The target is an acyl-CoA thioester hydrolase from Gammaproteobacteria.

Target sequence: MKSFPLKPRFSETDAMGHINNTSIAVWFETARLEFLTDVFIDKGDGQPNWFMASQTIDYLSENLFGIEVRMDLSVIHIGNTSFKVGCKMYQNDKQTVRASAVLVHVDLATKKPTPIHDRMRAILEQELDADWL

Starting antibody Fv, with heavy (HC) and light (LC) chains each numbered sequentially: VH: QVQLVQSGAEVKKPGASVKVSCKASGYTYTRFAIHWVRQAPGQGLEWMGRINLNSPFKKYAPRLQDRVTMTRDTSTSTVYMELSSLRSEDTAVYYCARALYVGDESKFYWGQGTTVTVSS VL: DVVMTQSPLSLPVTLGQPASISCKSSQSRSEIVSKLFFNWFQQRPGQSPRRLIYEASKRDSGVPDRFSGSGSGTDFTLKISRVEAEDVGVYYCMQNIRSLWTFGQGTRLEIK

Here is the predicted structure of the unmutated complex.
Amino acid sequence: MKSFPLKPRFSETDAMGHINNTSIAVWFETARLEFLTDVFIDKGDGQPNWFMASQTIDYLSENLFGIEVRMDLSVIHIGNTSFKVGCKMYQNDKQTVRASAVLVHVDLATKKPTPIHDRMRAILEQELDADWL
Amino acid sequence: QVQLVQSGAEVKKPGASVKVSCKASGYTYTRFAIHWVRQAPGQGLEWMGRINLNSPFKKYAPRLQDRVTMTRDTSTSTVYMELSSLRSEDTAVYYCARALYVGDESKFYWGQGTTVTVSS
Amino acid sequence: DVVMTQSPLSLPVTLGQPASISCKSSQSRSEIVSKLFFNWFQQRPGQSPRRLIYEASKRDSGVPDRFSGSGSGTDFTLKISRVEAEDVGVYYCMQNIRSLWTFGQGTRLEIK
Repeated sequence: MKSFPLKPRFSETDAMGHINNTSIAVWFETARLEFLTDVFIDKGDGQPNWFMASQTIDYLSENLFGIEVRMDLSVIHIGNTSFKVGCKMYQNDKQTVRASAVLVHVDLATKKPTPIHDRMRAILEQELDADWL
Repeated sequence: QVQLVQSGAEVKKPGASVKVSCKASGYTYTRFAIHWVRQAPGQGLEWMGRINLNSPFKKYAPRLQDRVTMTRDTSTSTVYMELSSLRSEDTAVYYCARALYVGDESKFYWGQGTTVTVSS
Repeated sequence: DVVMTQSPLSLPVTLGQPASISCKSSQSRSEIVSKLFFNWFQQRPGQSPRRLIYEASKRDSGVPDRFSGSGSGTDFTLKISRVEAEDVGVYYCMQNIRSLWTFGQGTRLEIK
């Protein structure tokens, strides 16, 4: 698990004064990219090419401007050509969002799914949280 | 060709701080970490921590976390290791190091080392 | 806290004879991870360390084939089939788990 702090921006509020849903999706994307960057650090310049196949975002309570968000990220499943990243977001230790994304390993030339080879799998397994739910 | 070039030798008094630099060159622009390892005279290798050059992550060895600070300057591809409240037992050669893969081949590089002497 | 324990700590060897160095990890989270991120280093007198073996058994570029590594899980071995004068130095095992490096205490190889 890796944790990311984020300070909501005023421009991210909706007409009701809450952080809008599209900004939460951007937060998840940013945190997911930073998470994978660190997970694969020292693993070479030919870093795995991951394409997002799907994501799910459950908005459990409103996120507010002026309160720091903590985003906790983990690997929650590893398949043959894909893996799943989970994210839990908190304000003042209250969970506000539960999100997940399926990322597919692709061959850049063909744009087709390709197996997660042993080294990449071992790296992802170091971040696996079997009890994430 | 990959090089890690460190700053020169330092002599410090107990209680002072030291800041050692490590400049990375010869890379294509990629995401990587620089690790710091020290070796006291006649002793083994001790990992001090790591800092990522192009992301917010760093990690320190638990034994040193209250005295070590690692920073970076991405514009010059340089990282810094600062050790505060120096003691005589901090006398060591300080190395920066980097590991990466090119395809399935692993590469591992060491800086030349920086001697830090802590004496009265 | 992972501890890497090497044995022996001092290894006097006759030229041309084999040498063997053991390294044991106090903990392994996965046998695959333990093997894939396991390394051996050589430090000749007065020099920076140099990696010999990565992924427990793969020789680094320029390393003679008399050096071999094996093991998985918690037990790893470095072997030198025929010791040469240039092999004098200290040998370290290291495990890189989650980008945290843990070194063994070192084995000093000397010629009798």

All structures and binding effects described here are model predictions, not experimental observations.

The first variant carries HC R31L, in CDR-H1, where the arginine rests against target T37. The edit is predicted to impair binding. Leucine keeps the T37 contact, while a salt bridge elsewhere, between LC R98 and target E127, disappears. The local contacts do not explain the result, though a hydrophobic side chain may suit this position poorly.

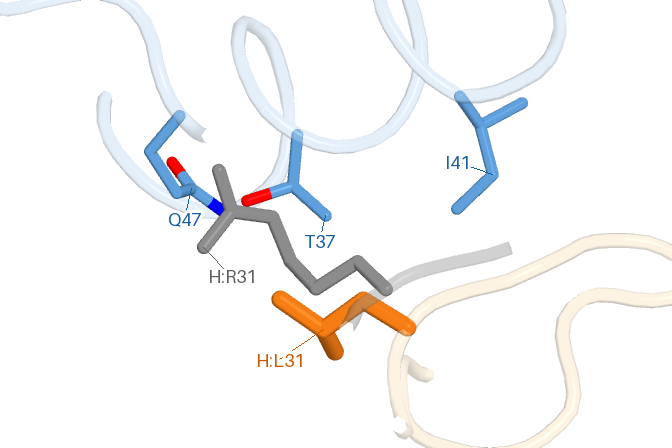
HC R31L beside target T37, I41 and Q47, with the old side chain gray, the new one orange and target residues blue. Dashes in these pictures mark polar contacts in a single prediction; a bond that most other predictions lack is treated as absent in the text.

Again from the starting design, LC R98K changes a CDR-L3 arginine that pairs with target E127 and meets Q126 through packing and a backbone hydrogen bond. The calculation favors the edit, and it is carried forward. Lysine keeps the Q126 contacts and loses the salt bridge. Elsewhere, HC Y101 gains a backbone hydrogen bond with target D42, LC R29 bonds to target Q126, and LC E55 pairs with target R119. The benefit may come from this wider adjustment.

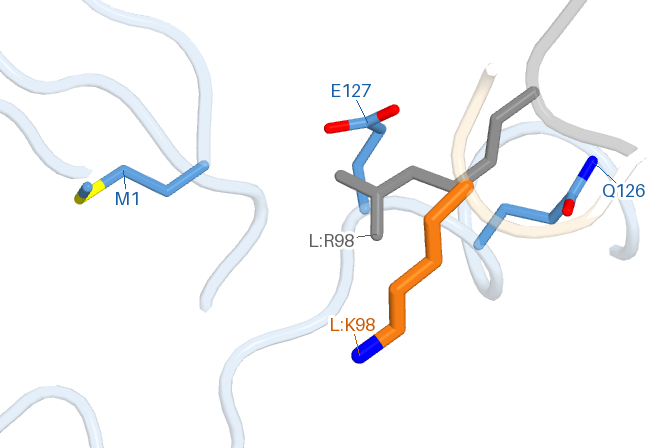
LC R98K with target M1, Q126 and E127.

The next variant combines HC Y29H, HC Y101N and LC K98H. HC Y29 lies against target D45, HC Y101 in CDR-H3 contacts target D42 and R119, and LC K98 holds target Q126. By the model, this variant is far less likely to bind than the best design so far. No reliable pose emerges, so the loss of tyrosine packing is only a possible cause.

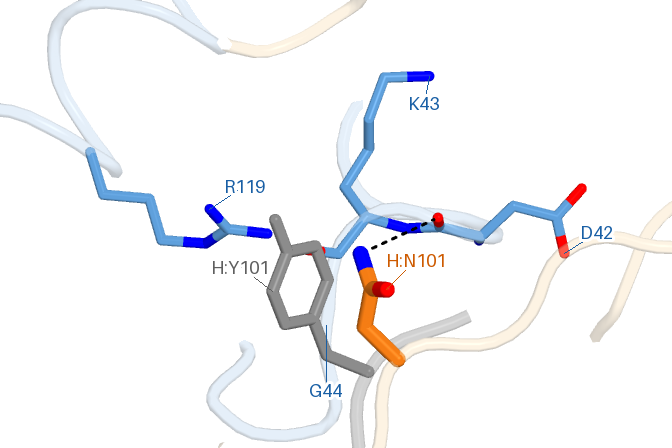
HC Y101N with target D42, K43, G44 and R119.

HC L53H, LC I32L and LC N96D alter positions with little contact: only LC N96 brushes the target, at D42 and Q126. The combination is predicted to improve binding, and all three edits are kept. LC L32 in CDR-L1 now lies against target D118, R121 and A122, and LC D96 makes a backbone hydrogen bond to target Q126. HC H53 has no lasting contact, while HC R98 gains a salt bridge with target D42. Better coverage of the target helix plausibly helps, although no edit is tested alone.

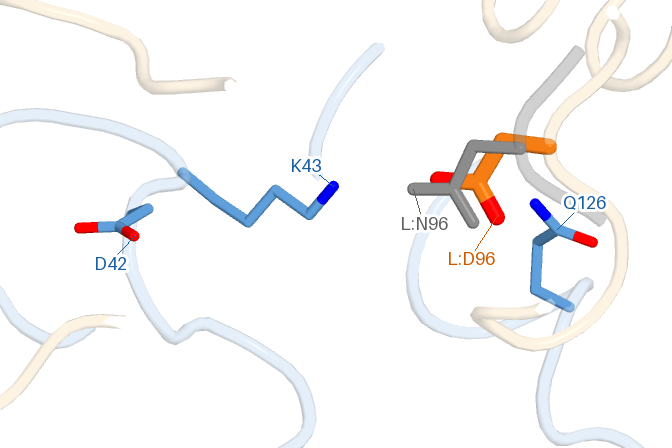
LC N96D with target D42, K43 and Q126.

HC R31I, L100G and G103N come next. At this stage HC R31 pairs with target E34 and touches T37, HC L100 rests on target D42, and the HC G103 backbone bonds to target R119. The variant is disfavored by the calculation. The isoleucine meets target G46, the glycine bonds to the D42 backbone, and the asparagine grazes D45. Target D42 gains other partners but loses its bonds to HC R98 and Y101, perhaps a poor exchange.

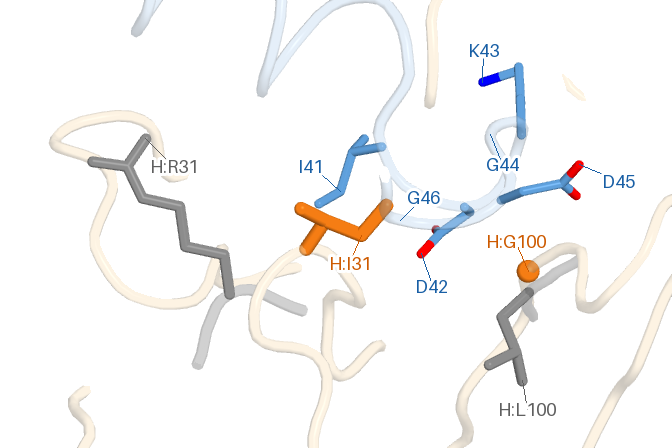
HC R31I and L100G near target I41 to G46, with the old binder laid onto the new pose.

HC D104G removes a CDR-H3 aspartate that forms a salt bridge with target R119. The edit is predicted to be neutral and is not adopted. Glycine makes no persistent contact, but LC E55 now pairs with target R119, so one carboxylate may be standing in for another.

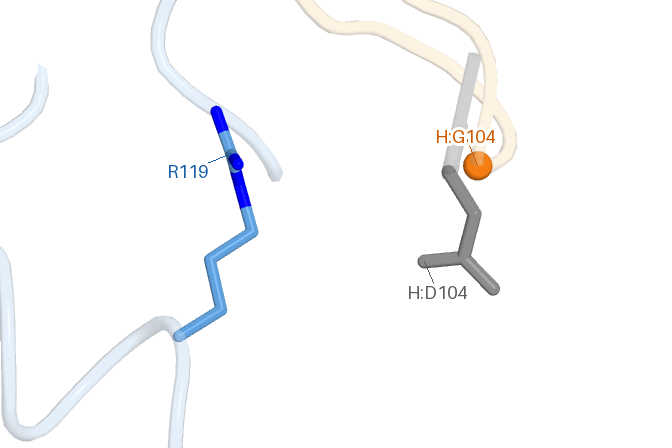
HC D104G with target R119.

Another variant joins HC R31H, HC R50T and LC S99M. HC R31 pairs with target E34, HC R50 in CDR-H2 pairs with target D38 while lying near K2, and LC S99 has no stable partner. The set is predicted to be deleterious. Histidine rests on target T37 and I41, methionine grazes I41, and threonine loses touch with the target. Both salt bridges vanish, as does HC F57 packing against target E34 and D38, which likely loosens the hold on this acidic helix.

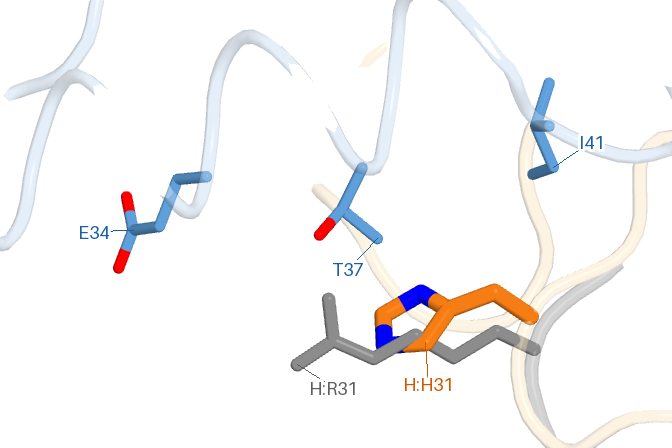
HC R31H with target E34, T37 and I41.

HC Y101E, LC L32K and LC V33S put polar side chains at packing positions. The tyrosine bonds to the target D42 backbone and lies against K43 and R119, while the leucine and valine cover the target helix from D118 to Q126. The model finds this variant less likely to bind. The glutamate pairs with target R119 and the lysine with D118, but the D42 backbone bond is lost and the serine only skims A122 and E125. The new salt bridges apparently do not repay these losses.

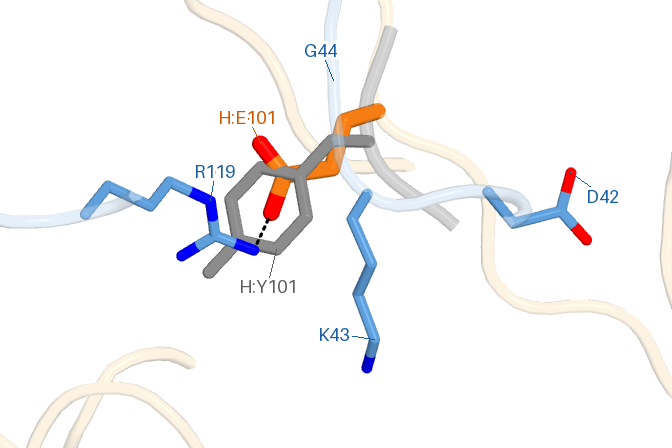
HC Y101E with target D42, K43, G44 and R119.

HC A99R replaces a small CDR-H3 residue in light contact with target D42. It is predicted to impair binding. The arginine sits near the like charge of target K43, and HC R98, L100 and Y101 all lose contacts with target D42. Repulsion and added bulk probably disturb the loop.

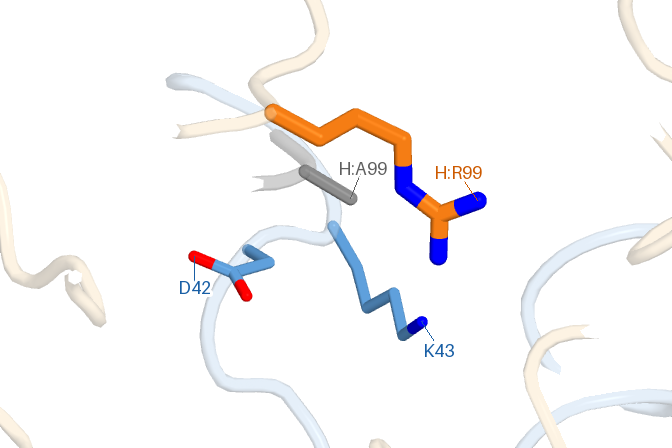
HC A99R with target D42 and K43.

In CDR-H2, HC P56I changes a proline that only just reaches target E34. The edit is predicted to be beneficial and joins the best design so far. Isoleucine packs against target F4 and E34, and nearby HC N54 gains a hydrogen bond to target E34. A larger hydrophobic side chain likely fills the space beside the aromatic ring better.

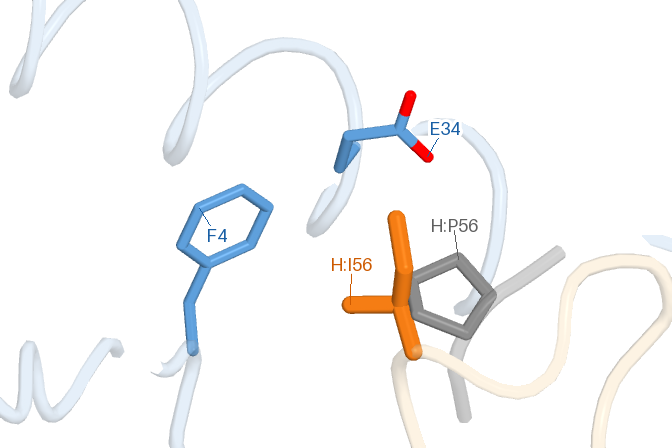
HC P56I with target F4 and E34.

HC R31G, N52S and D104G are then made together. Here HC R31 only grazes target T37, I41 and D42, HC N52 packs and hydrogen-bonds with target D38, and HC D104 has no lasting contact. The calculation favors the variant, and all three edits carry forward. HC G31 and S52 touch the target lightly, while the HC G103 and G104 backbones bond to target D45. Target D42 gains a salt bridge with HC R50 and loses contacts with HC A33, R98 and L100. Smaller side chains may let the loops settle differently, but no single edit can be credited.

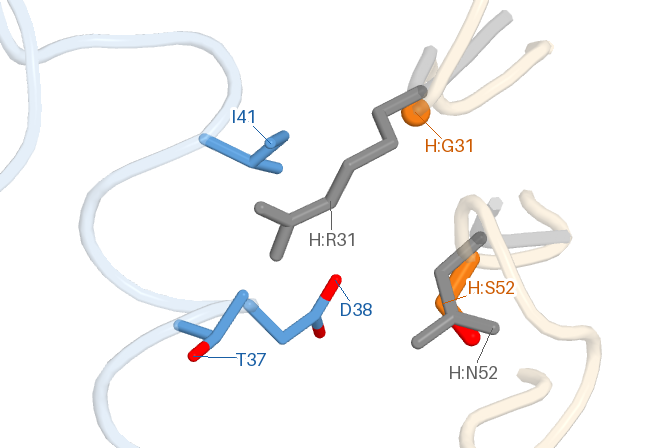
HC R31G and N52S with target T37, D38 and I41.

LC F37Y adds a hydroxyl to a CDR-L1 ring lying against target K43, A122, I123 and Q126. Predicted binding is essentially unchanged, so phenylalanine stays. Tyrosine retains the packing on K43 and Q126 only, and new contacts between LC L36 and target K43 may offset the loss.

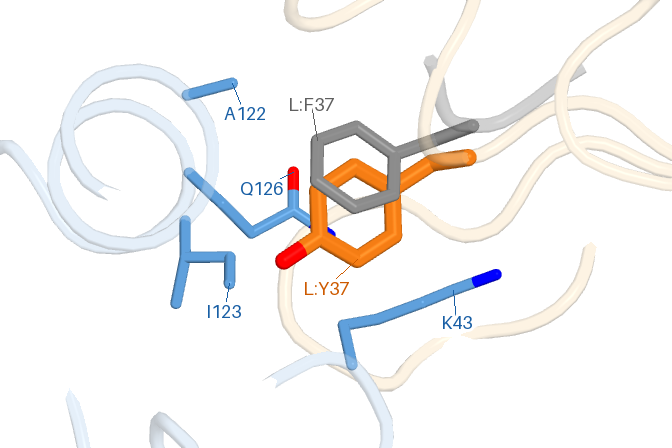
LC F37Y with target K43, A122, I123 and Q126.

HC A99L and L100R, at positions that brush target D42, are combined with LC K98R, which contacts target Q126. The calculation is indifferent to this set, and it is not kept. Both HC residues remain marginal, and LC R98 adds a hydrogen bond to the target Q126 backbone. Bulk at HC 99 thus seems tolerable here, and the earlier advantage of lysine at LC 98 may depend on context.

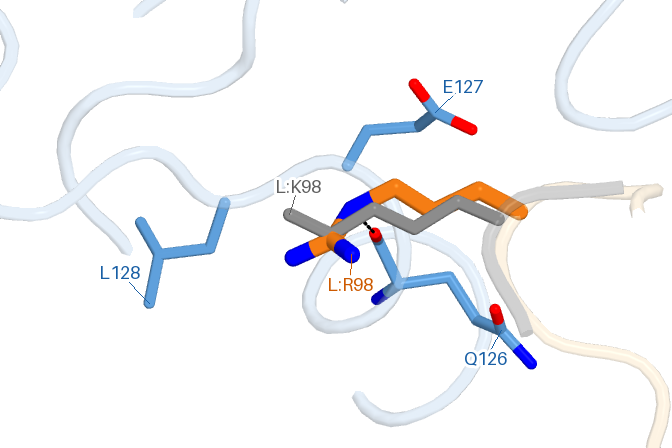
LC K98R with target Q126, E127 and L128.

HC G103Y, LC L32R and LC L36W enlarge three residues. The glycine backbone bonds to target D45, both leucines touch target A122, and LC L32 also meets target D118. Together the edits are predicted to be deleterious. Tyrosine keeps the backbone bond and tryptophan spreads over target D118, R119 and A122, but arginine finds no stable partner. LC V33 also loses packing and HC Y101 loses its bond to target D42, suggesting that the larger residues upset the fit.

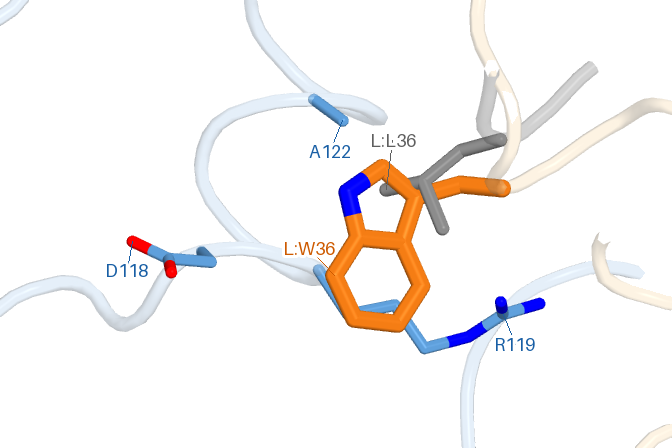
LC L36W with target D118, R119 and A122.

LC R29T shortens a CDR-L1 residue that now only skims target Q126. It is predicted to be neutral, and the best design so far stands. Threonine makes no persistent contact, and LC S99 loses its hydrogen bond to target K43. The arginine probably contributes little at this stage.

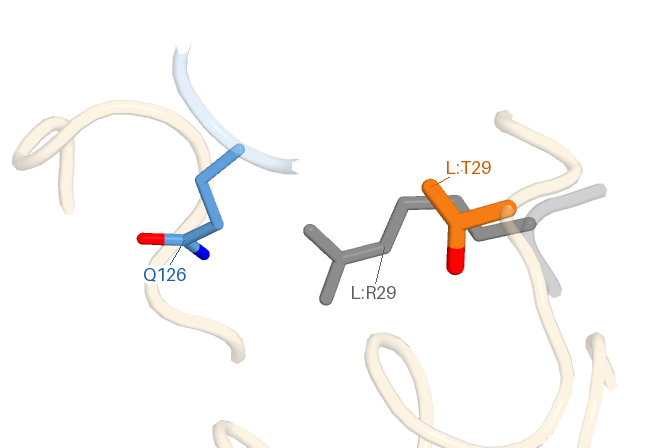
LC R29T with target Q126.

HC G31I, LC L32Y and LC D96K are tried together. The glycine grazes target I41, the leucine covers target D118 and A122, and the aspartate pairs with target K43 and bonds to Q126. This variant is disfavored by the calculation. Isoleucine packs against target I41, tyrosine covers D118, R119 and A122, and lysine pairs with D42. Target D42 loses its bonds to HC R50 and Y101, so the charge reversal may disrupt the polar network, though its effect is not isolated.

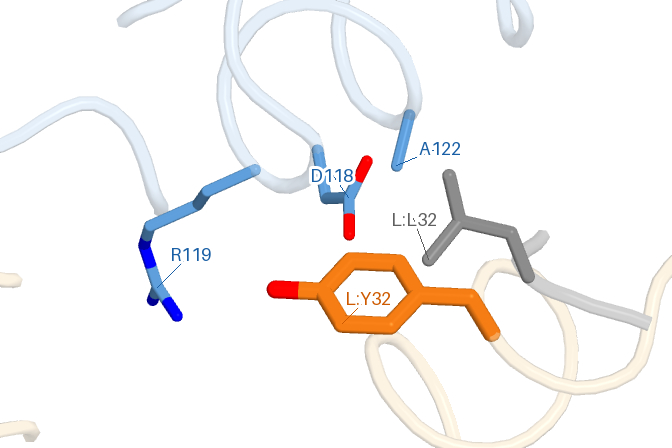
LC L32Y with target D118, R119 and A122.

The best design overall carries HC R31G, N52S, L53H, P56I and D104G with LC I32L, N96D and R98K. By the model, it is far more likely to bind than the starting design.

Final sequence: VH: QVQLVQSGAEVKKPGASVKVSCKASGYTYTGFAIHWVRQAPGQGLEWMGRISHNSIFKKYAPRLQDRVTMTRDTSTSTVYMELSSLRSEDTAVYYCARALYVGGESKFYWGQGTTVTVSS VL: DVVMTQSPLSLPVTLGQPASISCKSSQSRSELVSKLFFNWFQQRPGQSPRRLIYEASKRDSGVPDRFSGSGSGTDFTLKISRVEAEDVGVYYCMQDIKSLWTFGQGTRLEIK

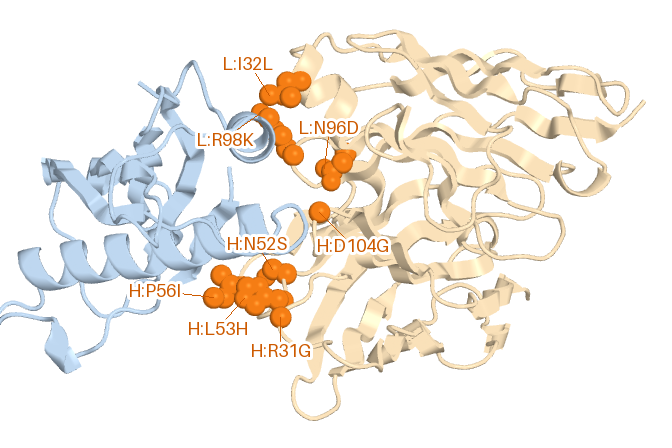
The final complex, with the target pale blue, the binder pale orange and side chains that differ from the start as orange spheres.

The predictions favor a binder that covers two target helices and the D42 to D45 loop. At the helix bearing target E34 and D38, they favor a positive charge at HC 50, a hydrogen-bonding side chain at HC 54, and hydrophobic residues at HC 56 and 57 that also reach target F4. Isoleucine at HC 56 has the support of a single-edit comparison. Along the target helix from D118 to Q126, they favor medium aliphatic residues at LC 32, 33 and 36 and an aromatic ring at LC 37, with LC D96 and K98 bonding through their backbones to target Q126.

At the target loop, the favored arrangement pairs HC R50 with target D42 and LC D96 with target K43. HC Y101 supplies aromatic packing and a backbone bond, and glycines at HC 103 and 104 bond to target D45. The predictions argue against arginine at HC 99 and bulky aliphatic residues at HC 31, where glycine is accommodated. With less certainty, because those edits come in groups, they also argue against replacing HC R50 or Y101, putting charged or polar residues at LC 32 and 33, and reversing the charge at LC 96.